# Reading the interface between a minibinder and an SRPBCC protein

The starting design is a 66-residue minibinder that rests two helices and its chain ends against a bacterial SRPBCC family protein.

Target sequence: MTETLATAAADETSGPGRFDPERDLGFSRVIRAPRDVVWRAWTDPRQLEQWWLPAPSLCRVEALELRPGGAFTTLMSDDGEGFRPHVTGCILDVRDHERIVFTTMLAGGWRPAADGFMTAVIEFVEHPDGTEYRARVLHKDRADRDMHDEAGFADGWGTVAAQLAALVERG

Starting design: PQLFKKDGNFYLKLDGKVYLVTDEAMEEVDLSTSDMREADMSDMPEAVKLLKKHDPKAAIILVLFI

The binder's first helix runs from target D115 and F117 to target M147, E150 and A151. Its second helix shares part of that surface, its tail reaches target H86 and V87, and its N-terminus meets target R84.

All structures and binding effects here are computed, and none has been measured. Each candidate makes swaps in the best design so far and is compared with it. Residues belong to the binder unless marked as the target's.

## The helices and neighboring loops

V63, in the second helix, nestles among target F117, M147, H148 and A151, while tail residue F65 lies against target M76 and H86. What do V63F and F65E do together?

Prediction: The pair is expected to hurt, and the binder cannot be placed reliably. A ring may crowd the valine's site, or glutamate may suit the phenylalanine's partners poorly.

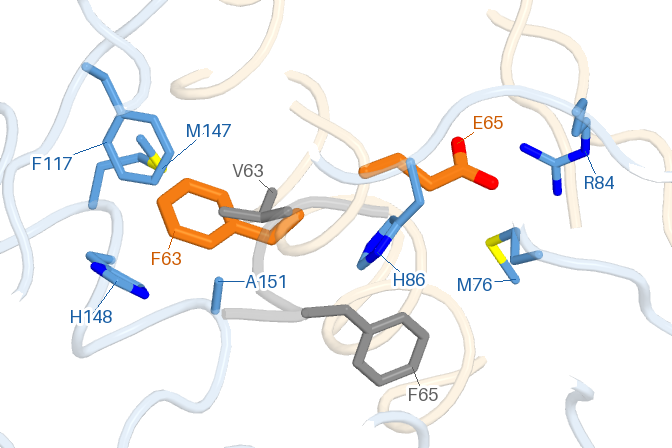
V63F and F65E laid onto the earlier pose, with old side chains gray, new ones orange and target residues, including M76, H86, F117 and M147, blue. Dashes in these pictures mark polar contacts in a single prediction; the text goes by what most predictions agree on, which may be fewer bonds.

M41, in the first helix, touches target D115 and F117 and makes a backbone hydrogen bond to the aspartate. How does M41K fare with V63M, which replaces the valine beside target F117 and M147?

Prediction: This candidate scores far below the start, with no dependable pose. Lysine may bring charge onto a greasy surface, and methionine may be too long for position 63.

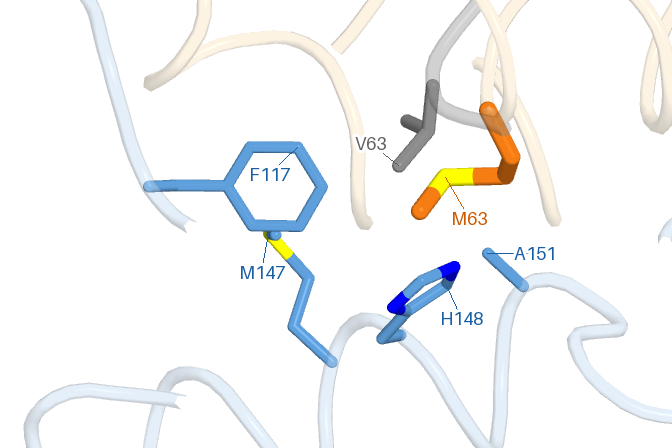
V63M with target F117, M147, H148 and A151.

Q2, in the first strand, leans on target R84. What if Q2D accompanies F65A, which removes the ring beside target M76 and H86?

Prediction: The swaps are expected to hurt, and the binding geometry is uncertain. Aspartate could in principle attract arginine, so the lost ring is the likelier cause, though neither swap is tested alone.

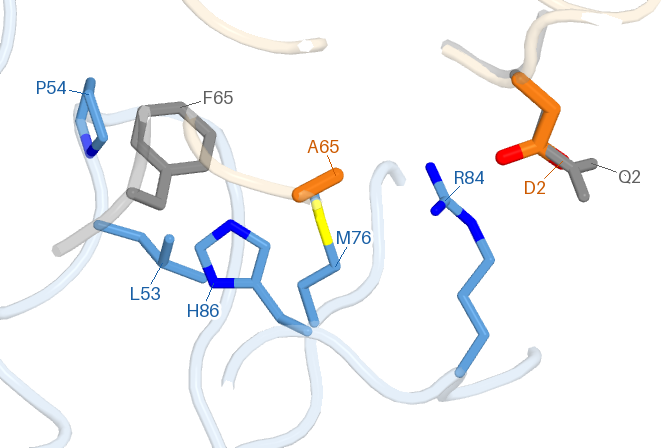
Q2D and F65A laid onto the earlier pose, near target M76, R84 and H86.

Loop residue D40 sits near the likewise negative target D115, and A59 in the second helix grazes target A151. What follows from D40R and A59S?

Prediction: The candidate scores above the start, and both swaps carry forward. R40 rests against target D115, while S59 has no lasting contact. Relief of charge repulsion is a plausible reason, although this comparison cannot separate the swaps.

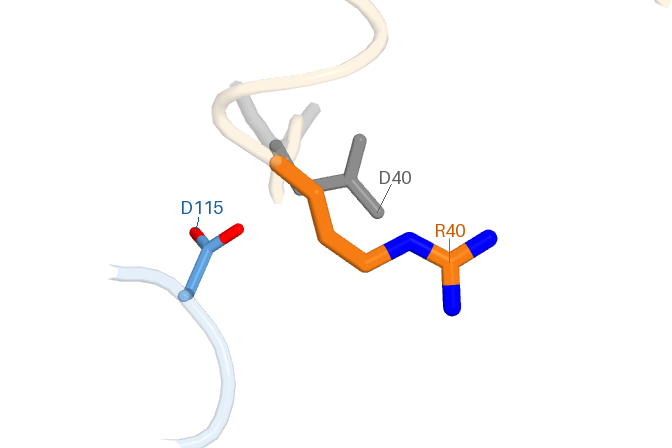
D40R beside target D115.

P45, in the first helix, lies against target M147. Does P45V make a difference?

Prediction: It is expected to hurt. Valine still touches the same methionine, so the contacts do not explain the loss. Proline's rigid backbone may help shape this part of the helix.

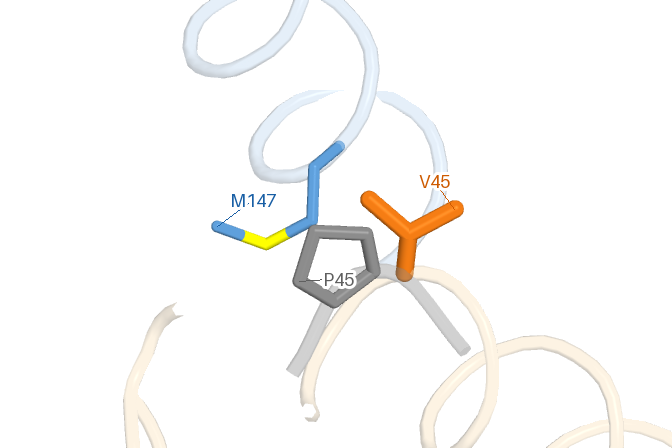
P45V beside target M147.

K52, in the first helix, touches target E150, and L62, in the second, now lies along target G152, D155 and G156. How do K52Y and L62Y compare?

Prediction: They score below the best design so far. Y52 only brushes target E150 and Y62 has no stable partner, though I60 gains contact with target G156. Losing the positive charge near the glutamate, or leucine's fit against the glycines, could be responsible.

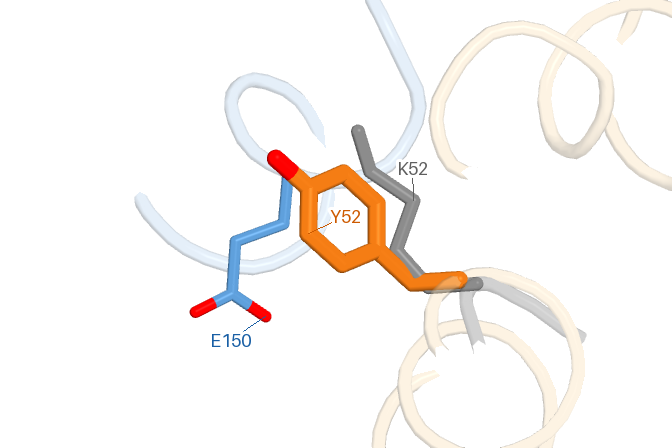
K52Y beside target E150.

What about L62F alone, replacing the same leucine along target G152, D155 and G156?

Prediction: Little change is expected, and leucine stays. The binder shifts, bringing F62 against target P54, G156, W157 and V160, and S59 against target P54. Meanwhile V48 leaves target M147 and K52 leaves target E150, so gains and losses may cancel.

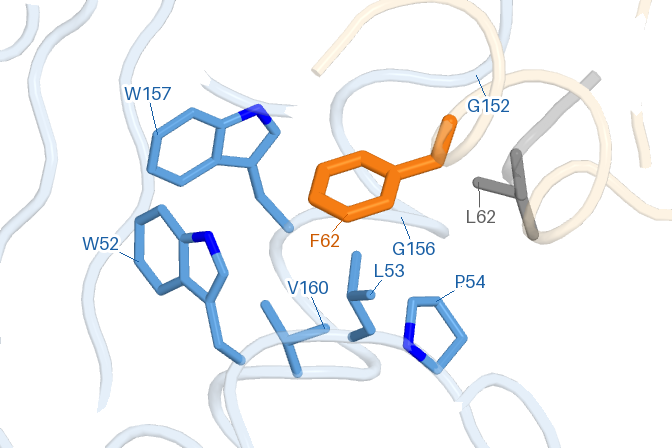
L62F with target P54, G156, W157 and V160.

## The tail and the loop near target R84

Terminal I66 now touches target W52, H86, V87 and W157, with a backbone hydrogen bond to the last. H54, in the first helix, has no regular partner. What do H54Y and I66P bring?

Prediction: Together they are expected to hurt. In a shifted pose, P66 keeps only target H86 and V87, and Y54 remains unengaged. L62 gains target P54, but V48 loses target M147 and E150. Proline may restrict the tail in a way that unsettles the first helix.

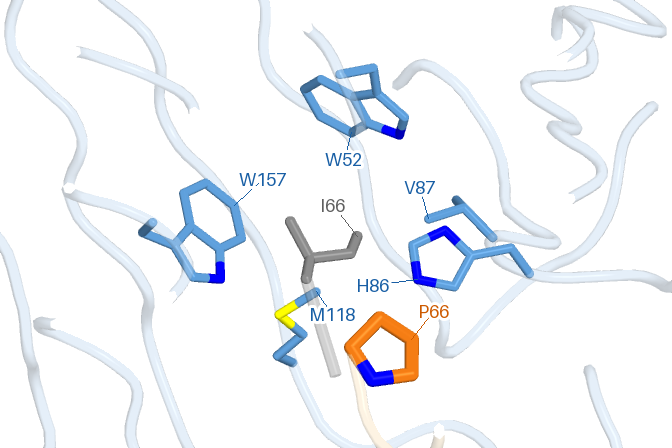
I66P with target W52, H86, V87 and W157.

Loop residue E38 just reaches target R84. What happens when E38V joins I66H, replacing the isoleucine beside target W52 and W157?

Prediction: The candidate scores about level and is not kept. V38 makes no sustained contact. As the pose moves, H66 touches target L53, P54, W157 and V160, hydrogen-bonds to the backbone of target W52, and makes a backbone hydrogen bond to target H86. Its polar ring may compensate for isoleucine's lost packing.

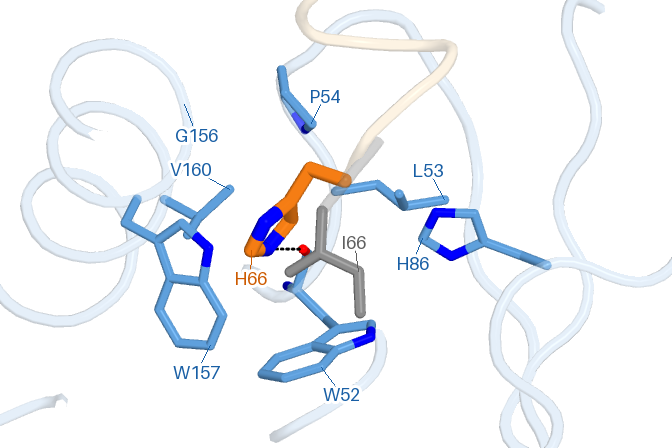
I66H with target W52, P54, H86 and W157.

Does E38Q, which removes the charge from that glancing contact with target R84, matter by itself?

Prediction: It is expected to make little difference, and glutamate stays. Q38 finds no consistent partner, suggesting that this position contributes little in the current pose.

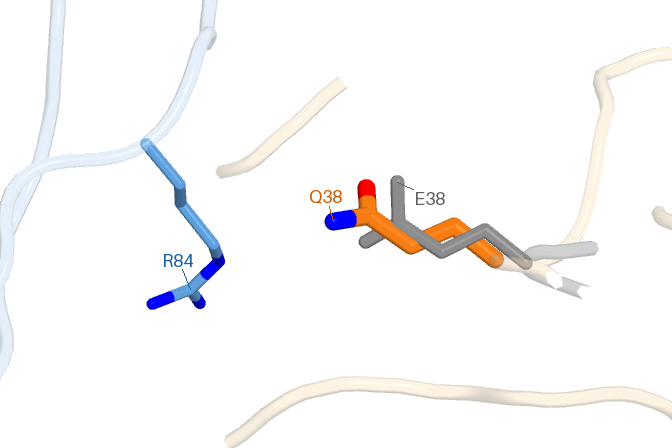
E38Q near target R84.

L62 lies by target G152, D155 and G156, and I66 by target W52, H86, V87 and W157. Where do L62M and I66N leave the design?

Prediction: The result scores below the best design so far. The binder moves, with M62 touching target P54, D155 and G156, and V48 leaving target M147. N66 makes a hydrogen bond to target H148 and a backbone one to target H86, but these may not repay the lost nonpolar contact.

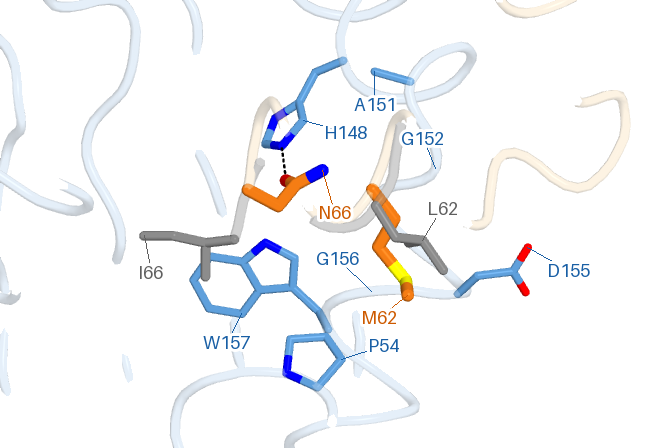
L62M and I66N with target P54, H148, D155 and W157.

## The chain ends and the helical faces

N-terminal P1 makes a backbone hydrogen bond to target R84, and P45 rests on target M147. What is the effect of P1M with P45A?

Prediction: These swaps are expected to hurt. M1 makes its backbone bond to target D78 instead, and A45 scarcely reaches target M147, although L64 gains target W157. The earlier valine result suggests that losing proline at 45 contributes.

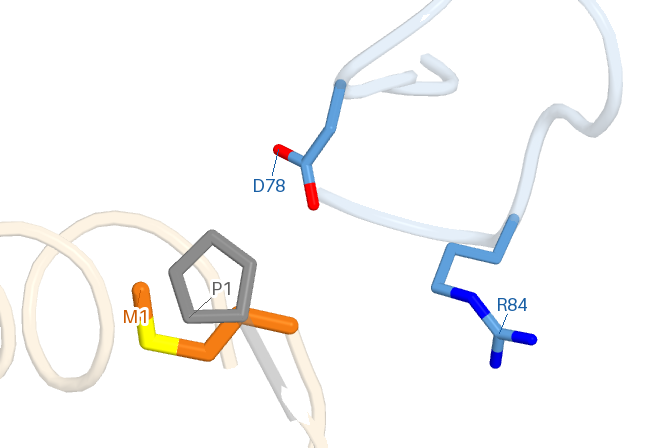
P1M with target D78 and R84.

In the first helix, M44 presses on target M147 and K49 skims target E150. How does a candidate with M44L and K49Y do?

Prediction: It scores far below the best design so far and yields no trustworthy placement. Branched leucine may fit less well than flexible methionine, or the missing positive charge may matter near the glutamate.

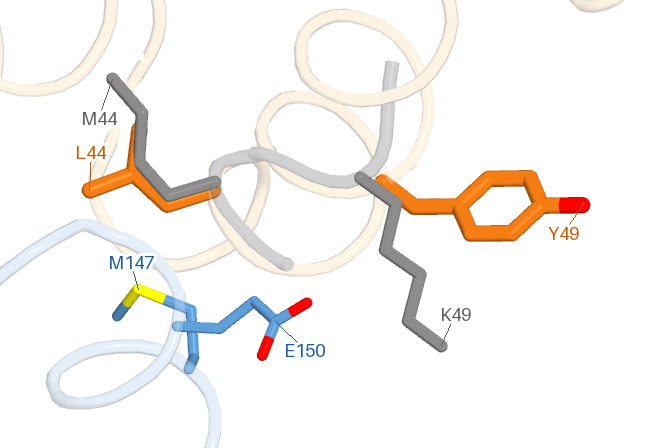
M44L and K49Y with target M147 and E150.

Q2 contacts target R84, while I66 sits among target W52, H86, V87 and W157. What comes of Q2A and I66R?

Prediction: The pair is expected to help, and both carry forward. A2 hardly meets target R84, and R66 lies against target H86. In the altered pose, E38 forms a salt bridge with target R84 and S59 touches target P54. The smaller residue at 2 may make room for the bridge, or arginine may reseat the tail, but neither can take sole credit.

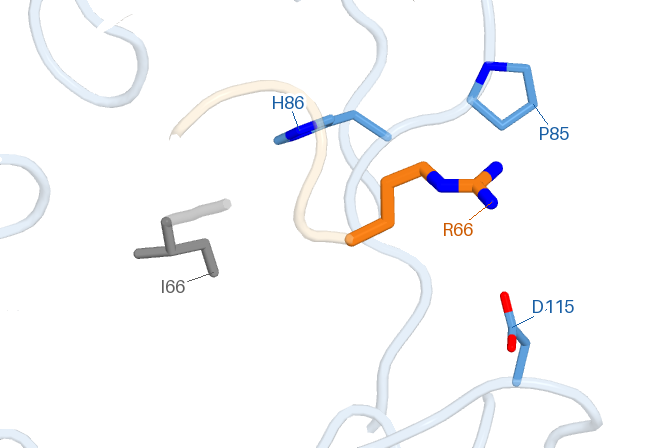
I66R with target P85, H86 and D115, the old binder laid onto the new pose.

S59, in the second helix, now touches target P54. What does S59A, a return to the starting residue, do?

Prediction: This candidate scores far above the best design so far and replaces it. A59 only grazes target A151, but the binder resettles. I60 gains target G152, I61 leaves target A151, and V63 trades target P54 and M76 for target F117 and M147. Alanine favors helices more than serine does, so the benefit probably lies in how the whole helix sits. It also hints that D40R drove the earlier paired gain.

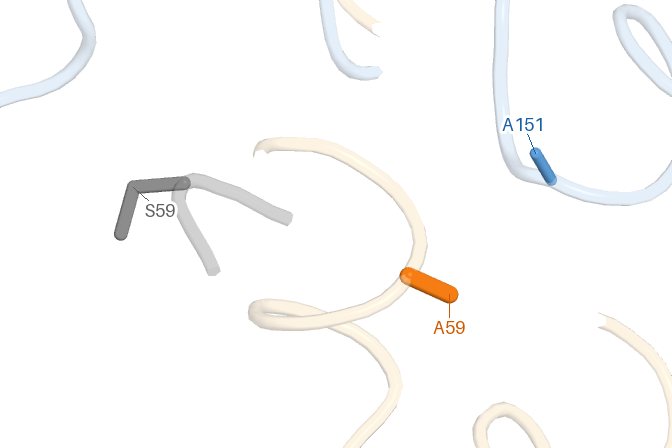
S59A near target A151, the old binder laid onto the new pose.

E38 holds its salt bridge with target R84, and V48 in the first helix contacts target M147, E150 and A151. How do E38F and V48S fare?

Prediction: They are expected to hurt greatly, and no reliable pose emerges. Phenylalanine cannot form the salt bridge, and serine offers less nonpolar surface than valine. Earlier swaps at 38 are tolerated, but they precede the bridge, so either loss could matter here.

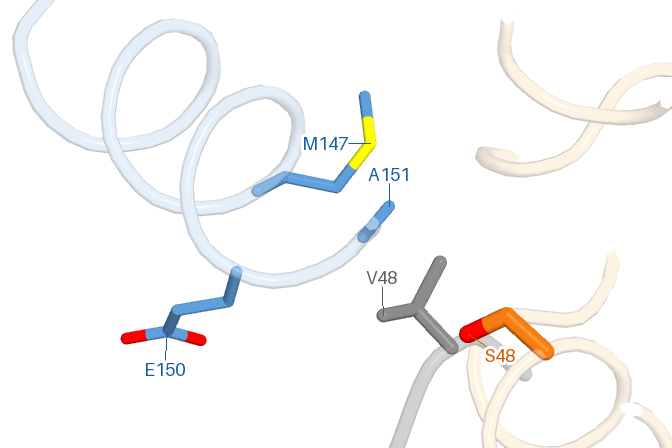
V48S with target M147, E150 and A151.

## The whole interface

The best design overall carries Q2A, D40R and I66R, with alanine back at 59. It scores far above the start, and its interface is predicted with confidence.

Final design: PALFKKDGNFYLKLDGKVYLVTDEAMEEVDLSTSDMREARMSDMPEAVKLLKKHDPKAAIILVLFR

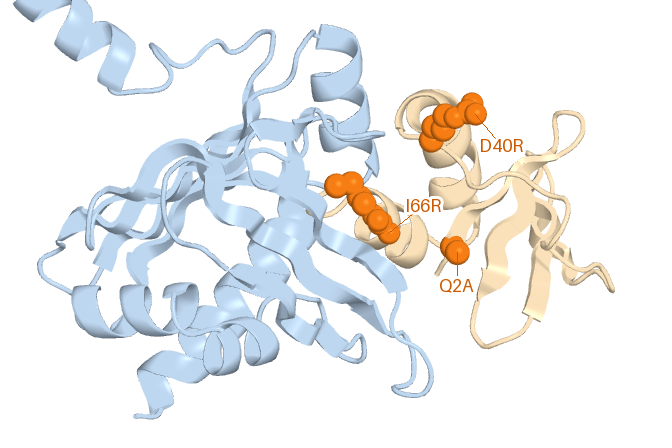
The final complex, with the target pale blue, the binder pale orange and side chains that differ from the start as orange spheres.

The predictions favor a closely fitted nonpolar core, with M41, M44, P45, V48 and V63 covering the patch around target F117, M147 and A151. Beside it, I60 and I61 meet target G152, P54 and M76, while L64 and aromatic F65 cover target W157. Proline at 45 and alanine at 59 have the most direct support, since single swaps test them.

Around this core, the models favor complementary charges: E38 facing target R84, and K49 and K52 facing target E150. They also lean toward arginine over aspartate at 40, although R40 is not among the final contacts. A small residue at 2 is favored together with R66, which hydrogen-bonds to the backbone of target H86 despite the like charge of target R84 nearby.

The predictions argue against serine at 59 and valine at 45. With less certainty, because the swaps come in pairs, they also discourage enlarging V63, removing the F65 ring, and putting charged or polar side chains at 41 and 48.